Side-chain edits in a nanobody designed against a YgiT-type zinc finger protein

Our target was a bacterial YgiT-type zinc finger domain-containing protein.

Target sequence: MKQCTFCKGTAQEGLSTFTADLGDCIVIIRNVPSHICEQCGETYYTTEVMQQVYRIVQSVRETMSEITVVNYRPAA

Starting nanobody, numbered sequentially along the chain: QVQLQESGGGLVQAGGSLRLSCAASGFAVSDHYMGWYRQAPGKEREFVAAIFRDGITDYADSVKGRFTISRDNAKNTVYLQMNSLKPEDTAVYYCAAFELRGTTAREYWGQGTQVTVSS

Backbone model:
């Protein structure tokens, strides 16, 4: 359980949709494991999750699609 | 306006060392996910190293134990210390910032700096 960095409330585990606009494409990753503050609603990702999100973004860029929607998958 | 400028590349003998620098403007390096990537001719850009907002680091398996990412918040600069360099490390090295705001992100890249490792 993680303390919210904005309001010092408690963050609960949940899922969120991540969106990156890379200029030449848009990447949407559904069902990303998240910490969501029950007080203010702010969403945070762990370092492990952000590493994997970043890897997914780079792999999707290689497909050369203008918009890509994928589901989050944990690192192997 | 966000800008990233790499420096420190050059020609070095195998087994040598280089330190790359990435000077940032328009944001604080401590507020973003900062990383180094590299691209060799005819190959896709690959991850090298990252330093996260909380200071935790990550490395590609191919460089682990040889490269060290670090940052100096006072100089707003991220570094890549490259030791025990091999010819396969030859590439253009790019600094990148991944600006996360809630569940959205924007990506920024530098122009790259060439590293050439001769055998």

Every structure and binding effect here is a computed prediction, and none was measured in an experiment.

The starting nanobody was our first template, meaning the best design so far. The first edit was Tyr33Phe, in CDR1, where the tyrosine rested against target Met50. Put simply, the binder was predicted to stick about as tightly as before, so the template stayed. Phe33 kept the Met50 contact and also reached target Tyr54, which suggests that the hydroxyl had contributed little.

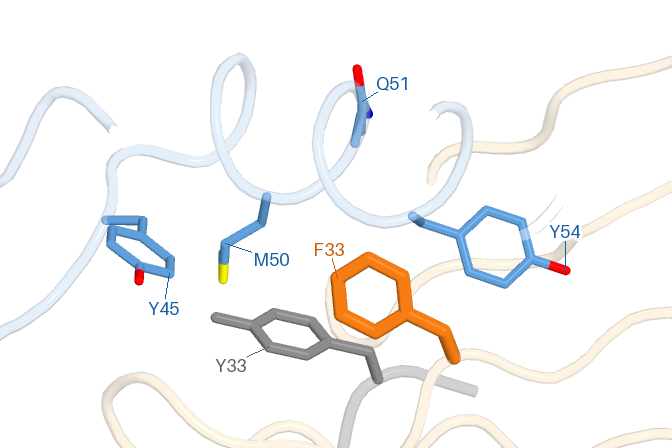
Tyr33Phe beside target Met50, Gln51 and Tyr54, with the old side chain gray, the new one orange and target residues blue. Each close-up shows one of several predicted models, with close polar atoms joined by dashes; the discussion ignores those that don't recur across predictions.

Next came Gly102Pro/Thr103Asn/Glu107Asp, all in CDR3. Gly102 only grazed target Glu42, Thr43 and Tyr45. Thr103 hydrogen-bonded to the backbone of target Thr17, paired backbone to backbone with Thr19, and lay against Thr43 and Tyr45. Glu107 touched target Leu22 and formed a salt bridge with Arg61. This design was flagged as probably far looser than the template, and was dropped. No reliable bound structure emerged. Proline may have constrained the loop, or the shorter aspartate may have fallen short of the arginine, but we could not separate the edits.

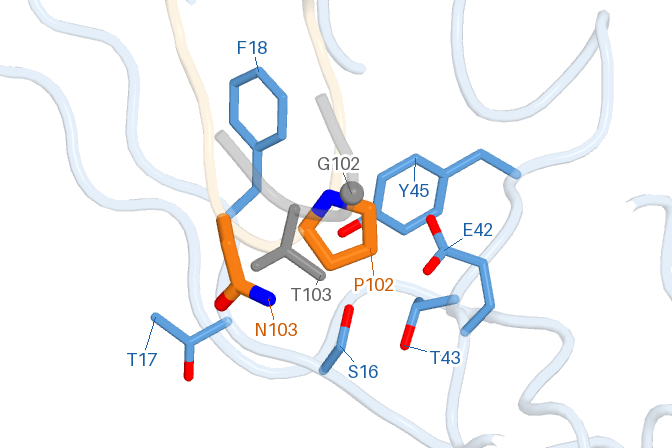
Thr103Asn and Gly102Pro laid onto the template's pose, near target Thr17, Glu42, Thr43 and Tyr45.

Phe98Leu/Leu100Ile/Thr103Gly also changed CDR3. Phe98 sat among target Phe18, Met50, Tyr54 and Val57, Leu100 met target Phe18, Tyr45 and Met50, and Thr103 lay along the target strand carrying Thr17 and Thr19. In summary, the prediction was a large setback, and we kept the template. The variant could not be placed with confidence. Removing both an aromatic ring and the threonine side chain may have cost too much packing.

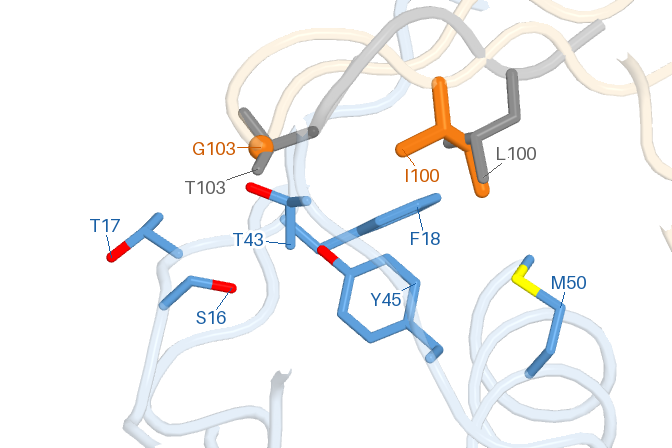
Thr103Gly and Leu100Ile with target Thr17, Phe18, Tyr45 and Met50.

Phe52Ser/Asp54Gly/Thr103Ser brought in CDR2. There, Phe52 leaned on target Thr47 and Gln51, and Asp54 hydrogen-bonded to that same threonine, while Thr103 in CDR3 held the target strand. The computed verdict was a large loss, and the edits were set aside. The new contacts were uncertain. All three replacements were smaller, so the combined loss of contact surface is a plausible cause.

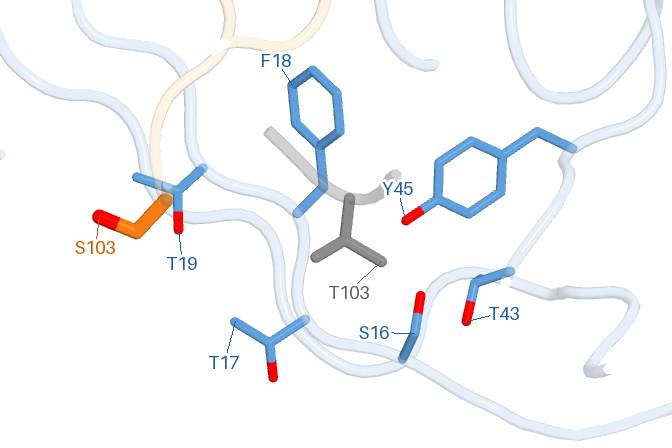
Thr103Ser laid onto the template's pose, near target Thr17, Thr19, Thr43 and Tyr45.

Tyr33Leu/Phe98Tyr/Thr103Leu changed the ring on target Met50, the ring between target Phe18 and Tyr54, and the threonine on the target strand. When binding was modelled, these edits hurt it badly, and the template stood. Without a trustworthy complex, we could only speculate. Tyr98 would bring a hydroxyl into greasy surroundings, and Leu103 could not make threonine's side-chain hydrogen bond.

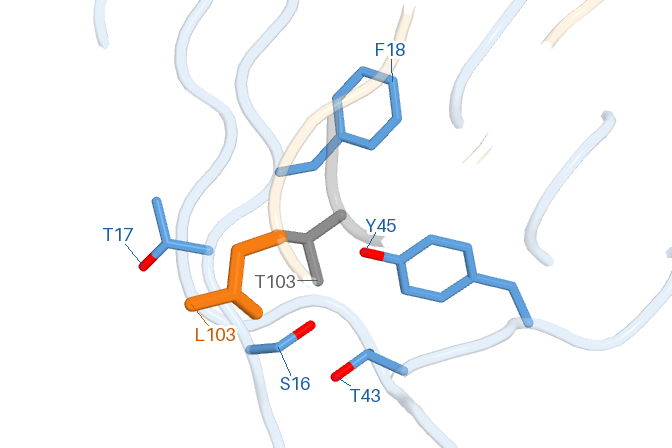
Thr103Leu with target Thr17, Phe18, Thr43 and Tyr45.

Phe98Leu/Leu100Ile/Thr103Leu returned to the two binder residues covering target Phe18 and Met50, this time with leucine replacing the threonine beside target Thr43 and Tyr45. With the template as the baseline, predicted affinity fell sharply, and nothing was carried forward. Again there was no dependable binding arrangement. Neither glycine nor leucine at position 103 worked in this combination, although the two shared edits could have been responsible.

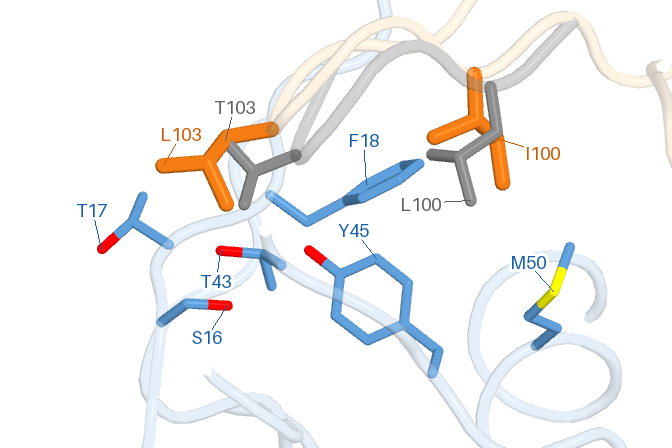
Thr103Leu and Leu100Ile with target Phe18, Thr43, Tyr45 and Met50.

Leu100Val shortened the CDR3 side chain that touched target Phe18, Tyr45 and Met50. Put simply, it was predicted to make the binder stick more tightly, and it entered the template. Val100 kept Phe18 and Met50 but let go of Tyr45. The contacts alone did not explain the gain. Perhaps a compact, beta-branched residue better suited the shape of the loop while still covering the hydrophobic patch.

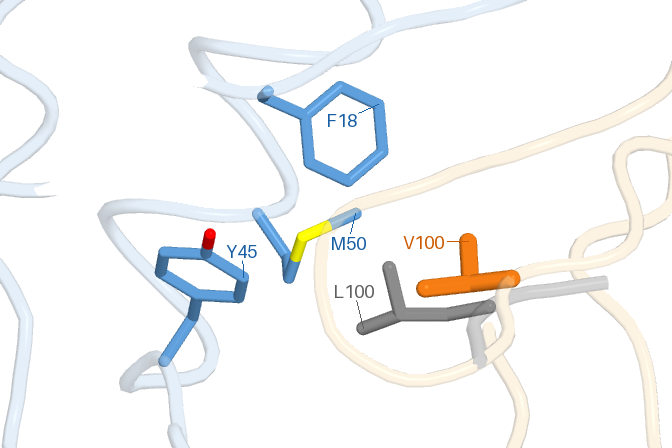
Leu100Val with target Phe18, Tyr45 and Met50.

Ala50Phe put a ring in CDR2 where a methyl group had met target Tyr54. It was flagged as probably looser than the template in the predictions, so alanine stayed. Phe50 still touched that tyrosine, while binder Phe52 picked up target Met50 and binder Ile56 picked up target Thr47. However, binder Tyr33 lost target Tyr54, and binder Val100 lost target Met50. The extra bulk seems to have shifted its neighbours' packing.

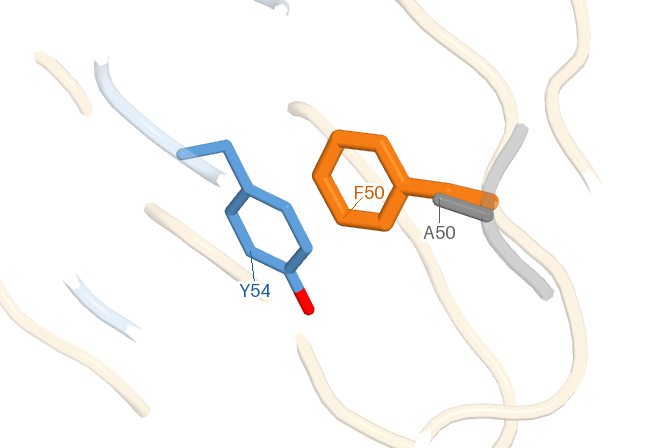
Ala50Phe with target Tyr54.

Phe52Glu replaced a CDR2 ring that, in this template, lay against target Gln51 and Tyr54. The summary here was a large predicted setback, and the edit was discarded. No convincing complex was available to inspect. One reading is that a negative charge was unwelcome here, since a carboxylate is costly to pull away from water and the binder already had Asp54 close by.

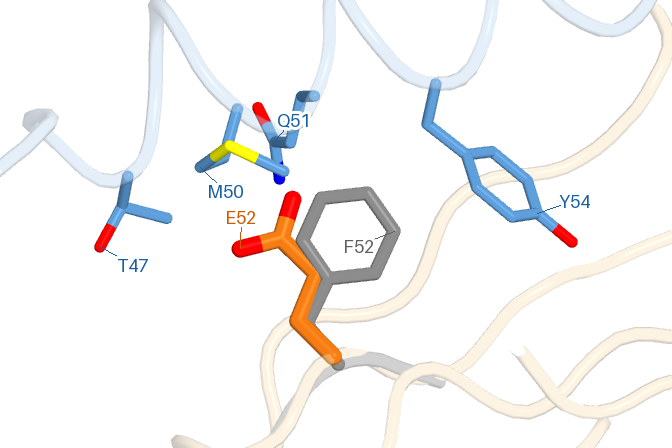
Phe52Glu laid onto the template's pose, near target Thr47, Met50, Gln51 and Tyr54.

Thr104Ser trimmed a CDR3 residue that only brushed target Phe18 and Thr19. The computed verdict was neutral, and the template kept its threonine. Serine made the same glancing contacts, so the missing methyl group had probably done little at the interface.

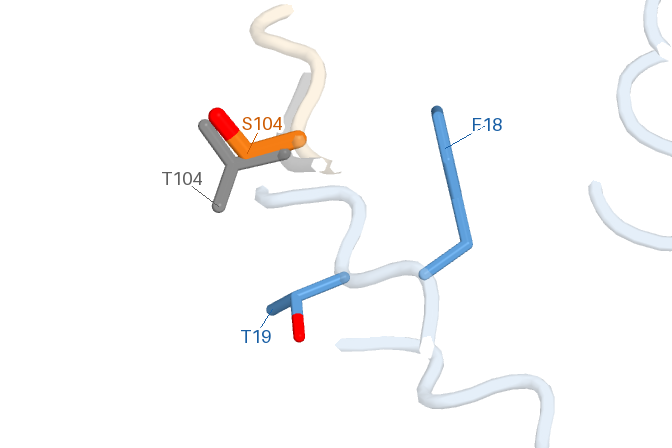
Thr104Ser with target Phe18 and Thr19.

Then came Phe52Ser/Asp58Glu/Thr103Gly. Phe52 covered target Gln51 and Tyr54, and Asp58, also in CDR2, formed a salt bridge with target Arg55. Thr103 paired with the backbone of target Thr19 and rested on Thr43 and Tyr45. Binding was evaluated for the set, which was predicted to hurt it greatly, so the template stayed. The bound geometry was unresolved. Every combination that replaced Thr103 had fared very poorly, which cast suspicion on that change, though it was never made alone.

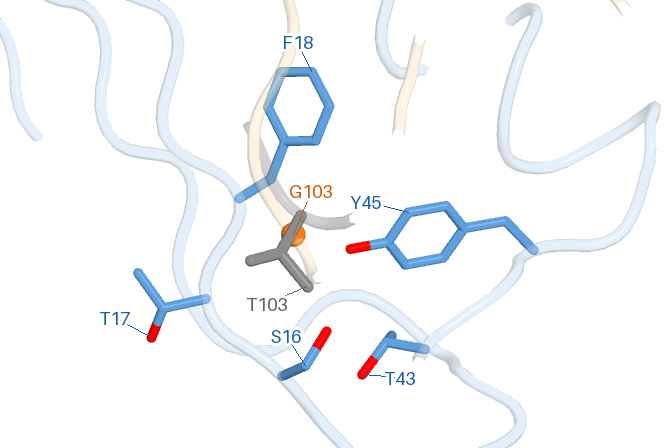
Thr103Gly with target Thr17, Phe18, Thr43 and Tyr45.

Tyr33Phe/Asp58Glu/Glu99Ile touched all three loops. Tyr33 now lay on target Met50 and Tyr54, Asp58 paired with target Arg55, and Glu99 had no lasting contact with the target. Against the template as baseline, the edits raised predicted affinity, and all three were carried forward. Phe33 added target Gln51 to its contacts. Glu58 kept the salt bridge and also lay against the arginine, plausibly thanks to its extra methylene. Ile99 made no steady contact, so any effect from it was probably indirect. We could not credit any one edit, and Tyr33Phe alone had been neutral earlier.

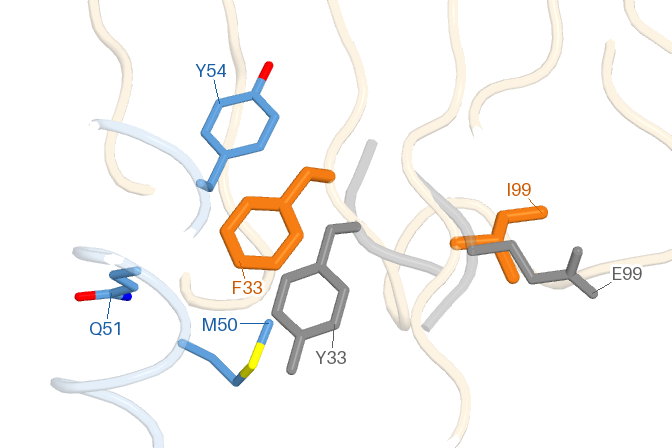
Tyr33Phe and Glu99Ile with target Met50, Gln51 and Tyr54.

Phe52Ser was then tried by itself, removing a ring that now contacted target Gln51, Tyr54 and Arg55. Put simply, the binder was expected to stick more tightly, and this design became the template. Ser52 hydrogen-bonded to target Gln51. Nearby, binder Asp54 settled against target Thr47 and hydrogen-bonded to it, and binder Ile56 reached target Gln51. A small, uncharged polar residue may have let CDR2 sit more snugly on the target helix. This also suggested that the two earlier combinations containing Phe52Ser had suffered from their other edits, although their templates differed.

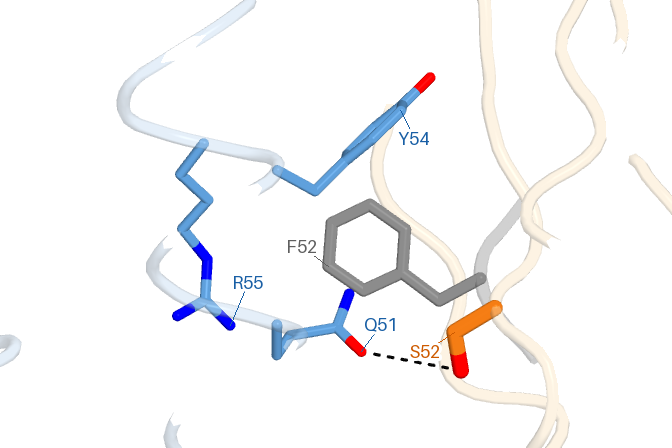
Phe52Ser with target Gln51, Tyr54 and Arg55.

Phe33Leu exchanged the CDR1 ring spanning target Met50, Gln51 and Tyr54 for a branched aliphatic chain. The predictions flagged it as probably looser than the template, and phenylalanine stayed. Leu33 reached only Tyr54. Binder Ser52 touched target Gln51 but no longer hydrogen-bonded to it, and binder Phe98 lost target Leu22. Since tyrosine and phenylalanine had behaved alike, the breadth of an aromatic ring was probably what mattered here.

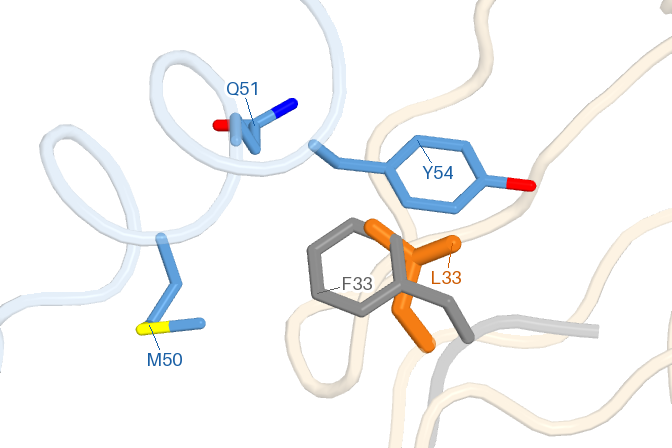
Phe33Leu with target Met50, Gln51 and Tyr54.

Phe98Trp enlarged the CDR3 ring, which by now nestled among target Phe18, Ala20, Leu22, Tyr54 and Val57. In summary, it was a predicted setback, and it was not kept. Trp98 retained all those neighbours and added target Val53, but binder Ser52 lost its hydrogen bond to target Gln51. The indole may have overfilled the pocket and nudged the binder, so touching more of the target need not mean a better fit.

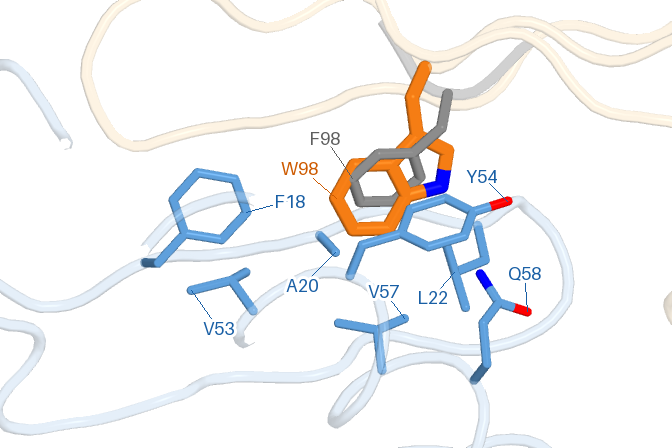
Phe98Trp with target Phe18, Ala20, Leu22, Val53, Tyr54 and Val57.

Glu58Tyr replaced the CDR2 glutamate that both lay against target Arg55 and paired with its charge. The computed verdict was neutral, leaving the template unchanged. Tyr58 still rested on the arginine, but the salt bridge went, as did the hydrogen bond from binder Ser52 to target Gln51. Aromatic rings often sit favorably against arginine, which may have offset those losses.

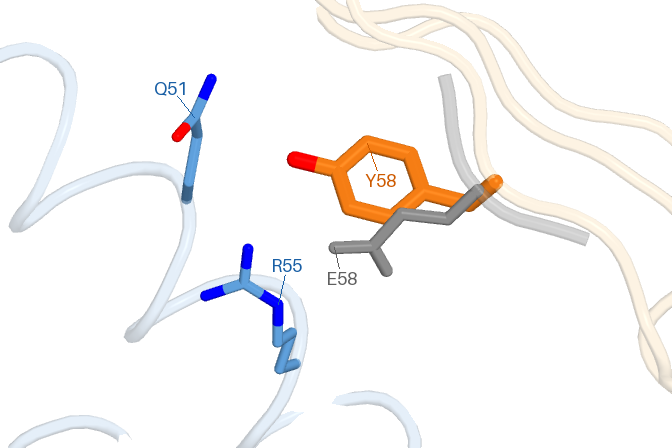
Glu58Tyr with target Gln51 and Arg55.

The best design overall therefore carried Tyr33Phe/Phe52Ser/Asp58Glu/Glu99Ile/Leu100Val, and it was predicted to bind far better than the starting nanobody.

Final sequence: QVQLQESGGGLVQAGGSLRLSCAASGFAVSDHFMGWYRQAPGKEREFVAAISRDGITEYADSVKGRFTISRDNAKNTVYLQMNSLKPEDTAVYYCAAFIVRGTTAREYWGQGTQVTVSS

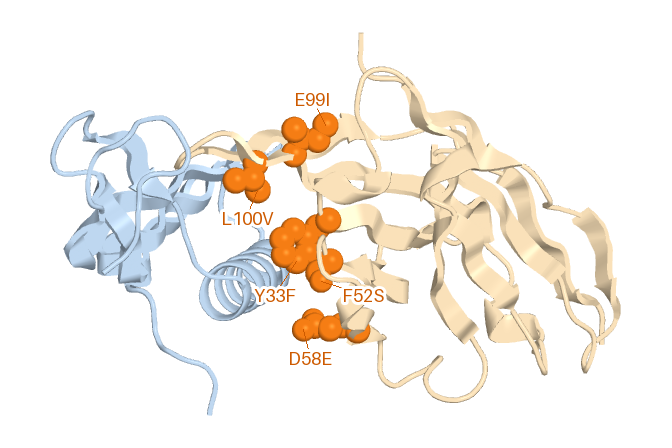
The final complex, with the target pale blue, the binder pale orange and the side chains that differ from the start as orange spheres.

So what did this target want? The predictions favored well-fitted hydrophobic residues where the target's strand, at Phe18 and Ala20, met its helix, at Met50, Tyr54 and Val57. On the binder, that meant phenylalanine at 98, a compact valine at 100, an aromatic ring at 33 and a small alanine at 50.

Along the polar side of that helix, they favored a small, neutral hydrogen-bonding residue at binder position 52 for target Gln51, with glutamate or tyrosine at 58 for target Arg55. In the confidently modelled final complex, binder Asp54 also hydrogen-bonded to target Thr47, and framework Tyr37 to target Tyr54, Gln58 and Arg61. Binder Thr103, Ala105 and Glu107 paired their backbones with the target strand at Thr19 and Asp21, and Glu107 formed a salt bridge with target Arg61, although none of these positions was tested singly.

The predictions argued against extra bulk at binder positions 50 and 98, a negative charge at 52 and losing the ring at 33. With less certainty about the cause, they also favored leaving Thr103 and its strand-pairing stretch of CDR3 intact.